The starting design is a 71-residue minibinder that lays two helices against a response regulatory domain-containing protein from Alphaproteobacteria.

Target sequence: MTRSVLIAEDELIVALDLEAIVEEAGFEVAQTCESLSCTQEALDHGMPACAILDVRLVDGEVYPAADRLNAAGVPIIFHSGHADEAQLRDRYPEAQFCPKPSSPWSLRDALQRAMTQKRAE

Starting binder: GLAAIRRKMRALLLPGRPSIFRKVEEFKRANPGASAAEIDRFYAPLARRMSRYLRAIYRRELRRYRRRLRQ

Here is the predicted structure of the unmutated complex.
Amino acid sequence: MTRSVLIAEDELIVALDLEAIVEEAGFEVAQTCESLSCTQEALDHGMPACAILDVRLVDGEVYPAADRLNAAGVPIIFHSGHADEAQLRDRYPEAQFCPKPSSPWSLRDALQRAMTQKRAE
Amino acid sequence: GLAAIRRKMRALLLPGRPSIFRKVEEFKRANPGASAAEIDRFYAPLARRMSRYLRAIYRRELRRYRRRLRQ
């Protein structure tokens, strides 16, 4: 069974690049959402094996969805601006942070780490 | 519609990735002592060029779609 990755990113070209990276790493894209509401709805239907999240989406910040993922023990990779790093590390100490723009091998490495680690939540 | 534009953009993005990766592999062979940072610096402008190209096409497709909706 191929493990799935949820992607929350509001810029299409970035989202497509992330989808390609997920597939090249050997994983499946569960869903790609440009909005917090889409992300929340996706989680209502099931938790992914991992999530790649931008902080800012078209309808607000990703934090309510990130909180749900974290509480469920789902590994999170934040793909966002450097200015967010300190706050994200404080709020989500077990999440990985890949600053924009991240290289494909950096993101692939983060995905592999996420998928080989079991989080206790 | 928007879904067709998304499919078009994906169809343009996917073939360009192996082309860039092949150039990165050629650079690594020519520069066997290159650090990860040096490889990233070689990769970044290739990626930015592809991204600019795709964004230009996407903006054009969105303008066409929006004009059709106004009719």

On binder helix 1, R6, M9, R10 and L13 cover target L12 and L16, while R6, R10 and R17 form salt bridges along an acidic stretch of the target: D17, E19, E23 and E24. Binder F21 and V24, with Y43 from helix 2, gather around target P104 and W105. Further along helix 2, L54, R55 and Y58 meet the target's E11 to I13 segment. All structures and binding outcomes here come from prediction, not measurement. Mutations always refer to the binder.

## Mutant 1: R10Q/L54A/Y58F

With R10Q/L54A/Y58F in place, predicted binding is far weaker than for the starting design. Glutamine lacks the charge that pairs R10 with target E19 and E23, alanine offers target I13 less surface, and the ring against target L12 loses its hydroxyl. No reliable pose emerges, and the three effects cannot be separated.

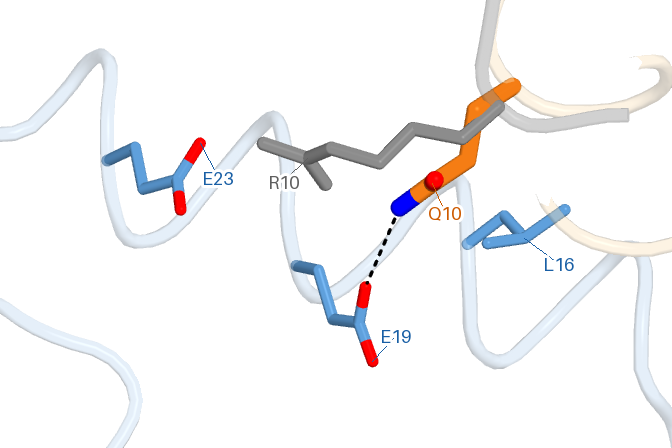
R10Q beside target L16, E19 and E23, with the old side chain gray, the new one orange and target residues blue. The close-ups each come from a single predicted structure, whose polar contacts are dashed; a bond that most other predictions lack is treated as absent in the text.

## Mutant 2: L13Y/R17F/D40F

The computed verdict on L13Y/R17F/D40F is much worse binding. The binder sits differently: Y13 loses the leucine's contact with target L16, F17 trades salt bridges to target D17 and E24 for contact with target I13, and F40 lies against target K100. Three new rings apparently do not repay what is lost.

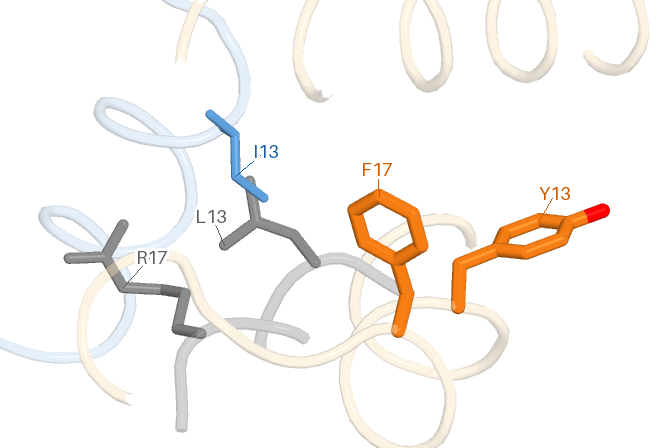
R17F and L13Y near target I13, with the old binder laid onto the new pose.

## Mutant 3: M9Y/R17M/D40Y

The M9Y/R17M/D40Y mutant loses a great deal of predicted affinity. In a shifted pose, binder position 9 moves from target L12 to L16, M17 finds no lasting partner, and Y40 reaches target G81 and K100. Binder I20 and F21 gain contacts around target D17, but Y43 leaves target P104 and W105, and R6 leaves target L12.

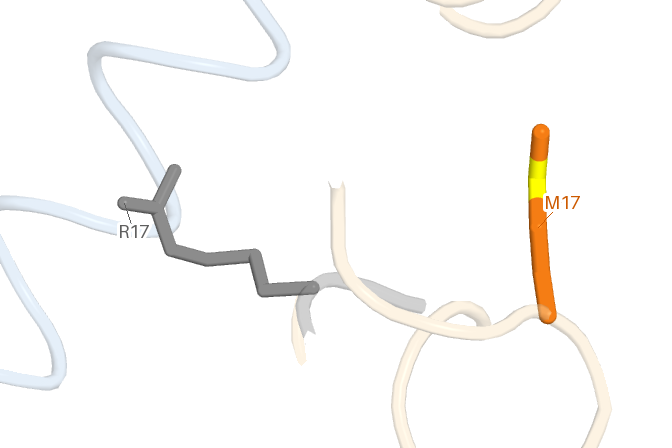
R17M, with the old binder laid onto the new pose and no target residue close enough to draw.

## Mutant 4: D40E

D40E alone is probably a worse binder than the starting design, by prediction. The aspartate, on helix 2, only grazes target S103 and W105. The glutamate grazes target G81, H82 and P101 in a different pose. Charge is unchanged, so length presumably matters, though such faint contacts explain little.

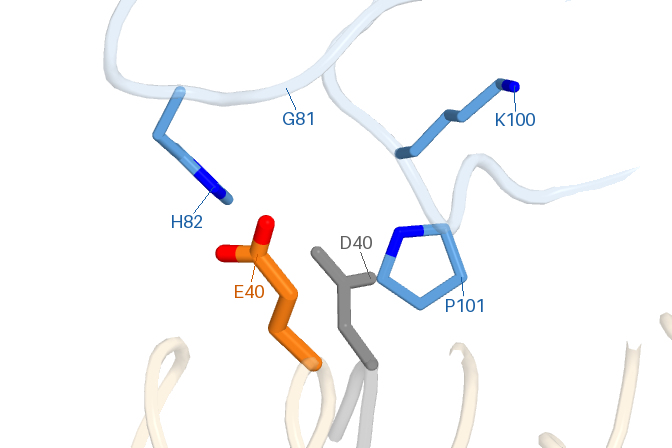
D40E with target G81, H82, K100 and P101, the old binder laid onto the new pose.

## Mutant 5: L13H/D40N/L54E

The L13H/D40N/L54E mutant is predicted to bind far worse, and cannot be placed with confidence. The leucines covering target L16 and I13 both become polar, while binder position 40 loses its charge. Putting polar groups against those greasy side chains is a plausible cost.

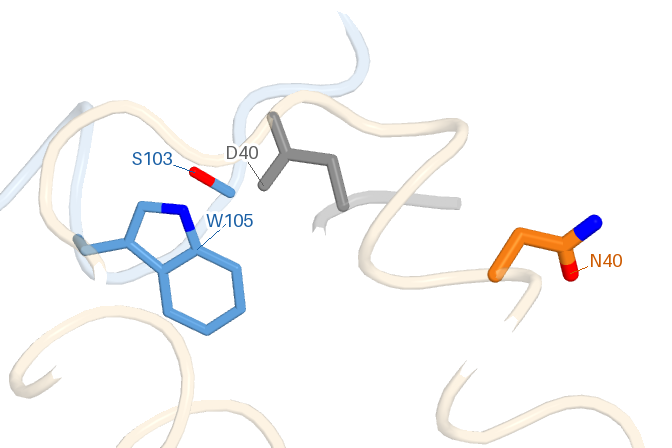
D40N laid onto the earlier pose, near target S103 and W105.

## Mutant 6: R55F

With R55F in place, modelled binding is weaker than for the starting design. The helix 2 arginine pairs with target E11 and rests against target I13, whereas phenylalanine merely brushes I13. Binder M9 and L13 pick up contacts elsewhere, but these seem not to cover the lost salt bridge and packing.

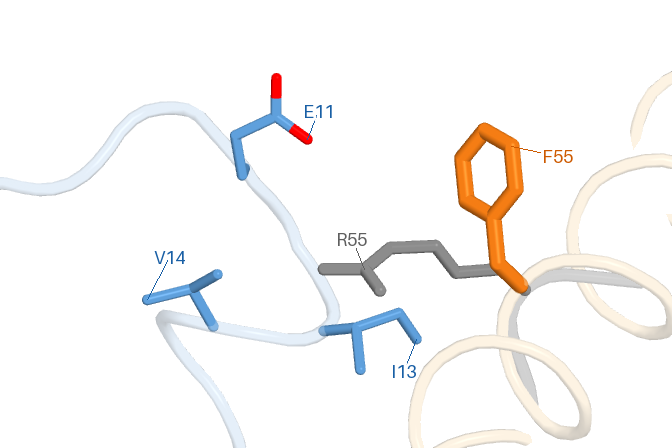
R55F with target E11, I13 and V14.

## Mutant 7: R10Y/Y43L/Y58W

For R10Y/Y43L/Y58W, the predicted verdict is sharply worsened binding. The mutations remove the charge facing target E19 and E23, take away the ring on target P104 and W105, and enlarge the ring on target L12. With no trustworthy pose, any of them could be responsible.

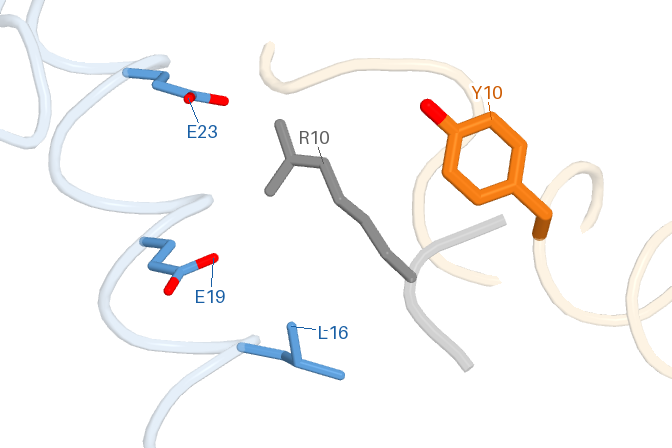
R10Y laid onto the earlier pose, beside target L16, E19 and E23.

## Mutant 8: S51F

The S51F mutant gains predicted affinity. Serine on helix 2 hardly reaches target I13, but phenylalanine spreads across target I13, V14 and D17, probably burying hydrophobic surface that was left open. Binder M9 now also meets target I13, L13 meets target D17, and D40 hydrogen-bonds to target S106, although R55 slips off target I13. S51F is carried forward as the best design so far.

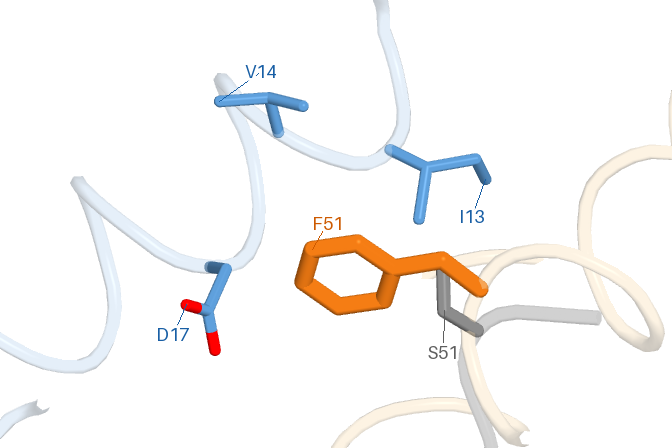
S51F with target I13, V14 and D17.

## Mutant 9: R10K

Added to the S51F design, R10K is probably a neutral change in predicted binding. Lysine still lies against target L16 but drops the salt bridge to target E23. That particular pairing looks dispensable, at least while a long, positive side chain remains.

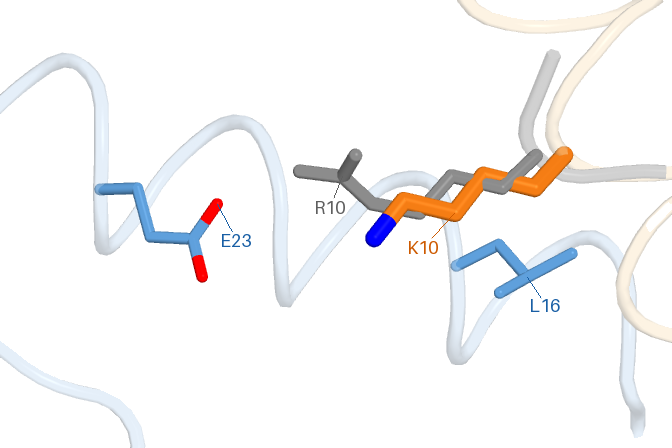
R10K with target L16 and E23.

## Mutant 10: Y58E

The Y58E mutant is expected to bind about as well as the best design so far. Glutamate leans on target L12 as tyrosine does, presumably through its methylenes, so this helix 2 position seems not to need a ring. Neither this mutation nor R10K is kept.

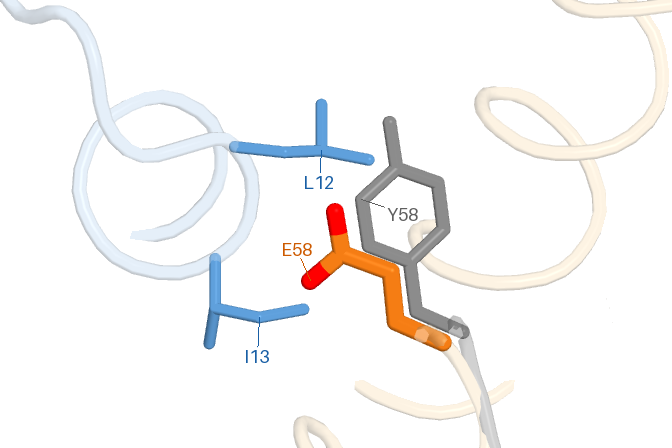
Y58E with target L12 and I13.

## Mutant 11: R10E/R17D/Y43H

With R10E/R17D/Y43H in place, predicted binding is far weaker than for the best design so far, and no dependable pose is found. Acids replace the arginines paired with target D17, E23 and E24, which likely turns attraction into repulsion. The smaller, more polar ring facing target S102 to W105 may contribute too.

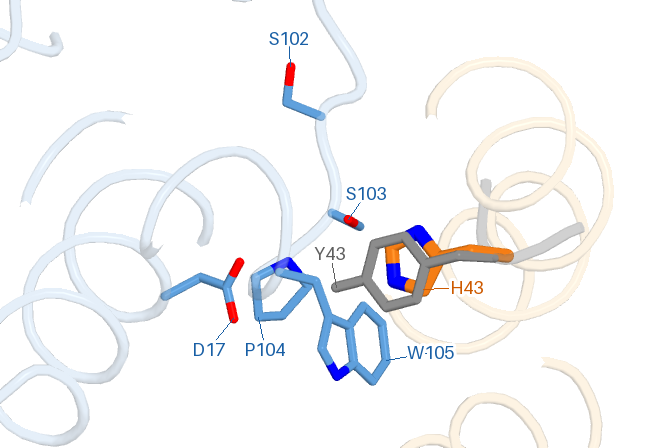
Y43H laid onto the earlier pose, with target D17 and S102 to W105.

## Mutant 12: Y43A

The computed verdict on Y43A is a large loss of binding. The tyrosine spans target S102, S103, P104 and W105, where a loop runs into a helix, while alanine only skims S103. Binder I39 gains contact with target W105, evidently too little to compensate. This single mutation marks Y43 as a likely anchor.

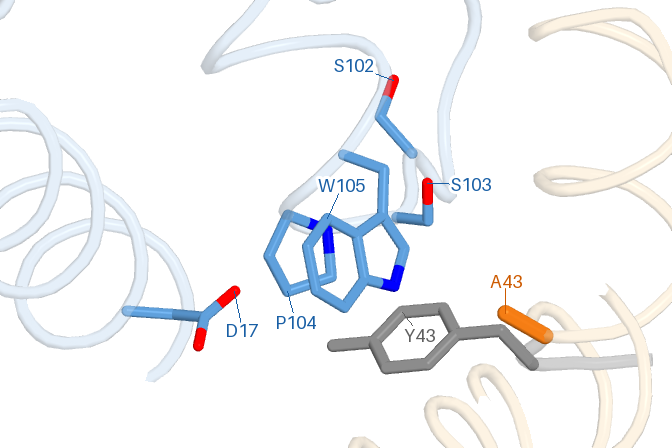
Y43A with target D17 and S102 to W105.

## Mutant 13: F51D

The F51D mutant loses predicted affinity heavily. The ring's cover of target I13, V14 and D17 gives way to contact with target E11 and a hydrogen bond to the target L12 backbone. The pose shifts, bringing in binder S19 and I20 while R6 and M9 lose packing. A carboxylate probably suits neither the hydrophobic patch nor its acidic neighbours.

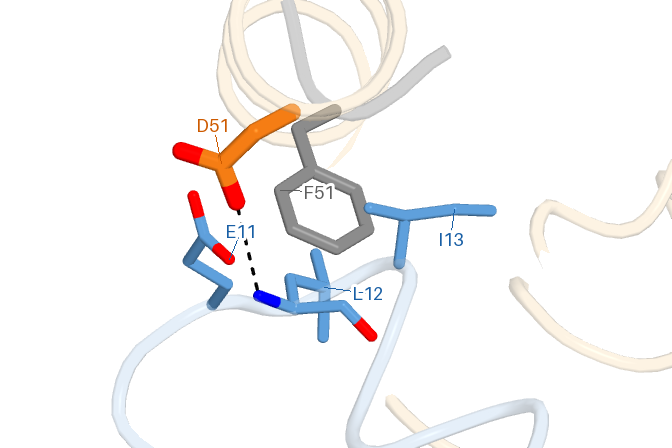
F51D with target E11, L12 and I13, the old binder laid onto the new pose.

## Mutant 14: R6W/D40E/F51Y

R6W/D40E/F51Y is predicted to make a far worse binder, with no convincing placement. Tryptophan cannot keep R6's salt bridge to target E19, glutamate lengthens the side chain bonded to target S103 and S106, and tyrosine adds a hydroxyl to the ring on target I13 and V14. The blame cannot be assigned to just one.

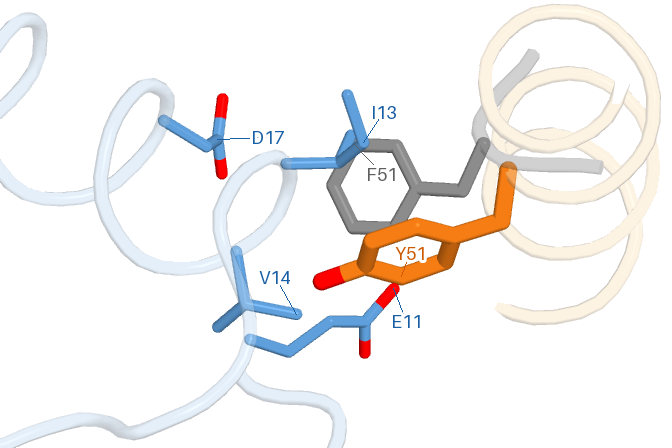
F51Y laid onto the earlier pose, with target E11, I13, V14 and D17.

## Mutant 15: M9I/D40E/Y58R

The M9I/D40E/Y58R mutant binds far worse in the prediction, and its pose is uncertain. A branched isoleucine may fit target L12 and I13 less well than flexible methionine. But the acid facing target S103 and S106 also grows, and arginine replaces the ring on target L12, so the cause stays open.

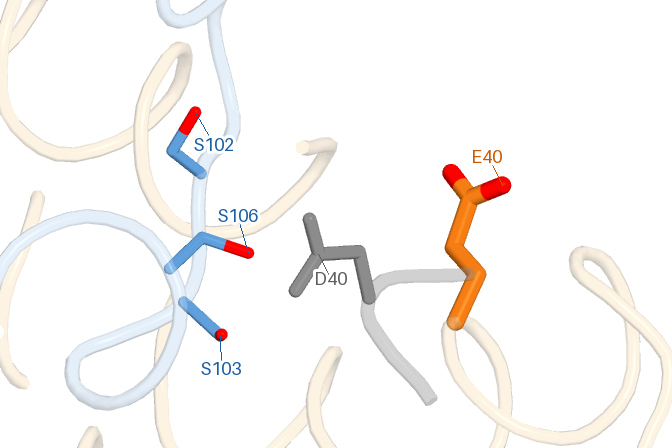
D40E laid onto the earlier pose, with target S102, S103 and S106.

## Mutant 16: R17Y/E25Q/R48E

With R17Y/E25Q/R48E in place, predicted binding is about the same as for the best design so far. Y17 gives up the salt bridges but stays on target A20 and hydrogen-bonds to target D17, which may be an adequate substitute. Binder L13 loses touch with target D17, and positions 25 and 48 shed only marginal contacts with target W105 and P101. These mutations are not kept.

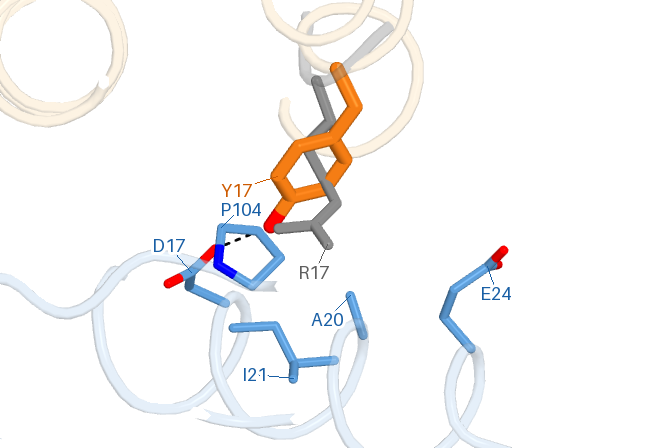
R17Y with target D17, A20, I21, E24 and P104.

## Mutant 17: P15R/D40E/A44I

The predicted verdict on P15R/D40E/A44I is improved binding, and all three join S51F in the best design so far. Where D40 hydrogen-bonds to target S103 and S106, E40 lies against S103 and bonds to both its backbone and side chain. I44 puts a larger hydrophobic group on target P101, and binder I39 gains target W105. Binder position 15 has no stable target contact before or after.

D40E alone lowers the starting design's predicted binding, so its effect probably depends on its surroundings, perhaps I44 or F51. None of the three earns individual credit.

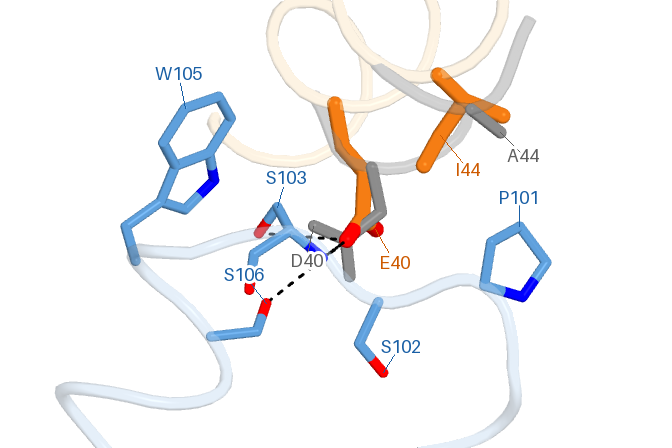
D40E and A44I with target P101, S102, S103, W105 and S106.

## Mutant 18: E40R/F51Q/L54F

The E40R/F51Q/L54F mutant loses much of that predicted affinity. R40 exchanges the bonds to target S103 for one to the target P101 backbone. Q51 keeps target I13 but lets go of V14 and D17, while F54 stays on target I13. Losing the F51 ring is a likely contributor, given F51D.

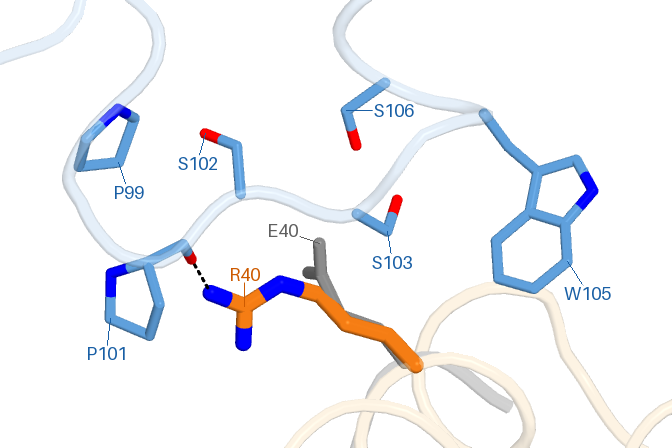
E40R with target P99, P101, S102, S103, W105 and S106.

## Mutant 19: R10K/L12E/L13H

R10K/L12E/L13H is probably a worse binder than the best design so far, by prediction. K10 again keeps target L16 without the bridge to target E23, and binder position 12 has no lasting contact either way. H13 retains target L16 and D17 and adds a hydrogen bond to D17, while binder I44 gains target S102. These contacts do not readily explain the decline.

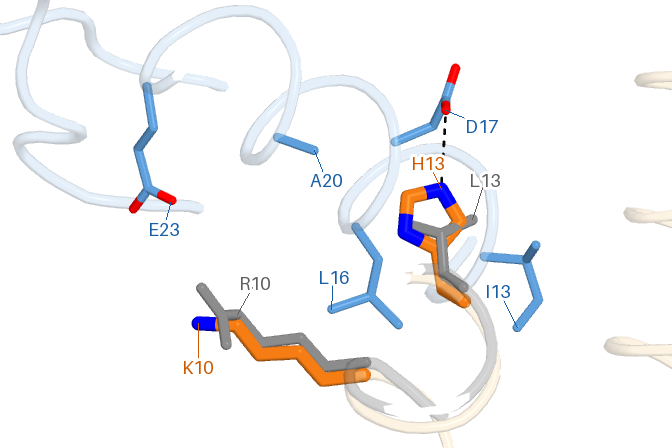
L13H and R10K with target I13, L16, D17, A20 and E23.

## What the target wants

The best design overall is mutant 17, carrying P15R/D40E/A44I/S51F. It has a confidently modelled interface and is predicted to bind far better than the start.

Final binder: GLAAIRRKMRALLLRGRPSIFRKVEEFKRANPGASAAEIERFYIPLARRMFRYLRAIYRRELRRYRRRLRQ

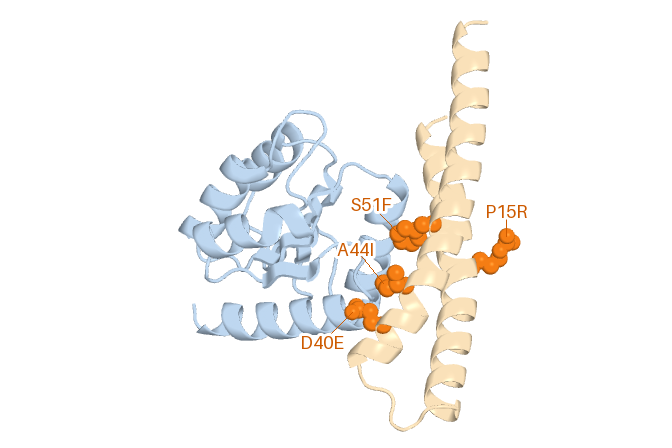
The final complex, target pale blue and binder pale orange, with the side chains of P15R/D40E/A44I/S51F as orange spheres.

The predictions favor covering two hydrophobic patches on the target. At target L12, I13, V14 and L16, the clearest preference is for phenylalanine at binder position 51, surrounded by the binder's nonpolar M9, L13 and L54. At target P101 to W105, it is for the large ring of binder Y43, supported by F21, V24, I39 and I44. Binder E40 can hydrogen-bond to target S103 there, but appears in an improved design only alongside R15, I44 and F51.

Around these patches, the predictions favor positive side chains facing the target's acids: binder R55 to target E11, which has the most direct support, R6 to E19, R10 to E23, and R17 to D17 and E24. There is some latitude, since binder K10, E58 and Y17 each appear in a mutant with little predicted change.

The changes to avoid are cutting binder position 43 down to alanine, putting a small or polar residue at 51, and trading the charge at 55 for a ring. Combined mutations also argue, less directly, against acids at binder positions 10 and 17 and polar replacements for its leucines at 13 and 54.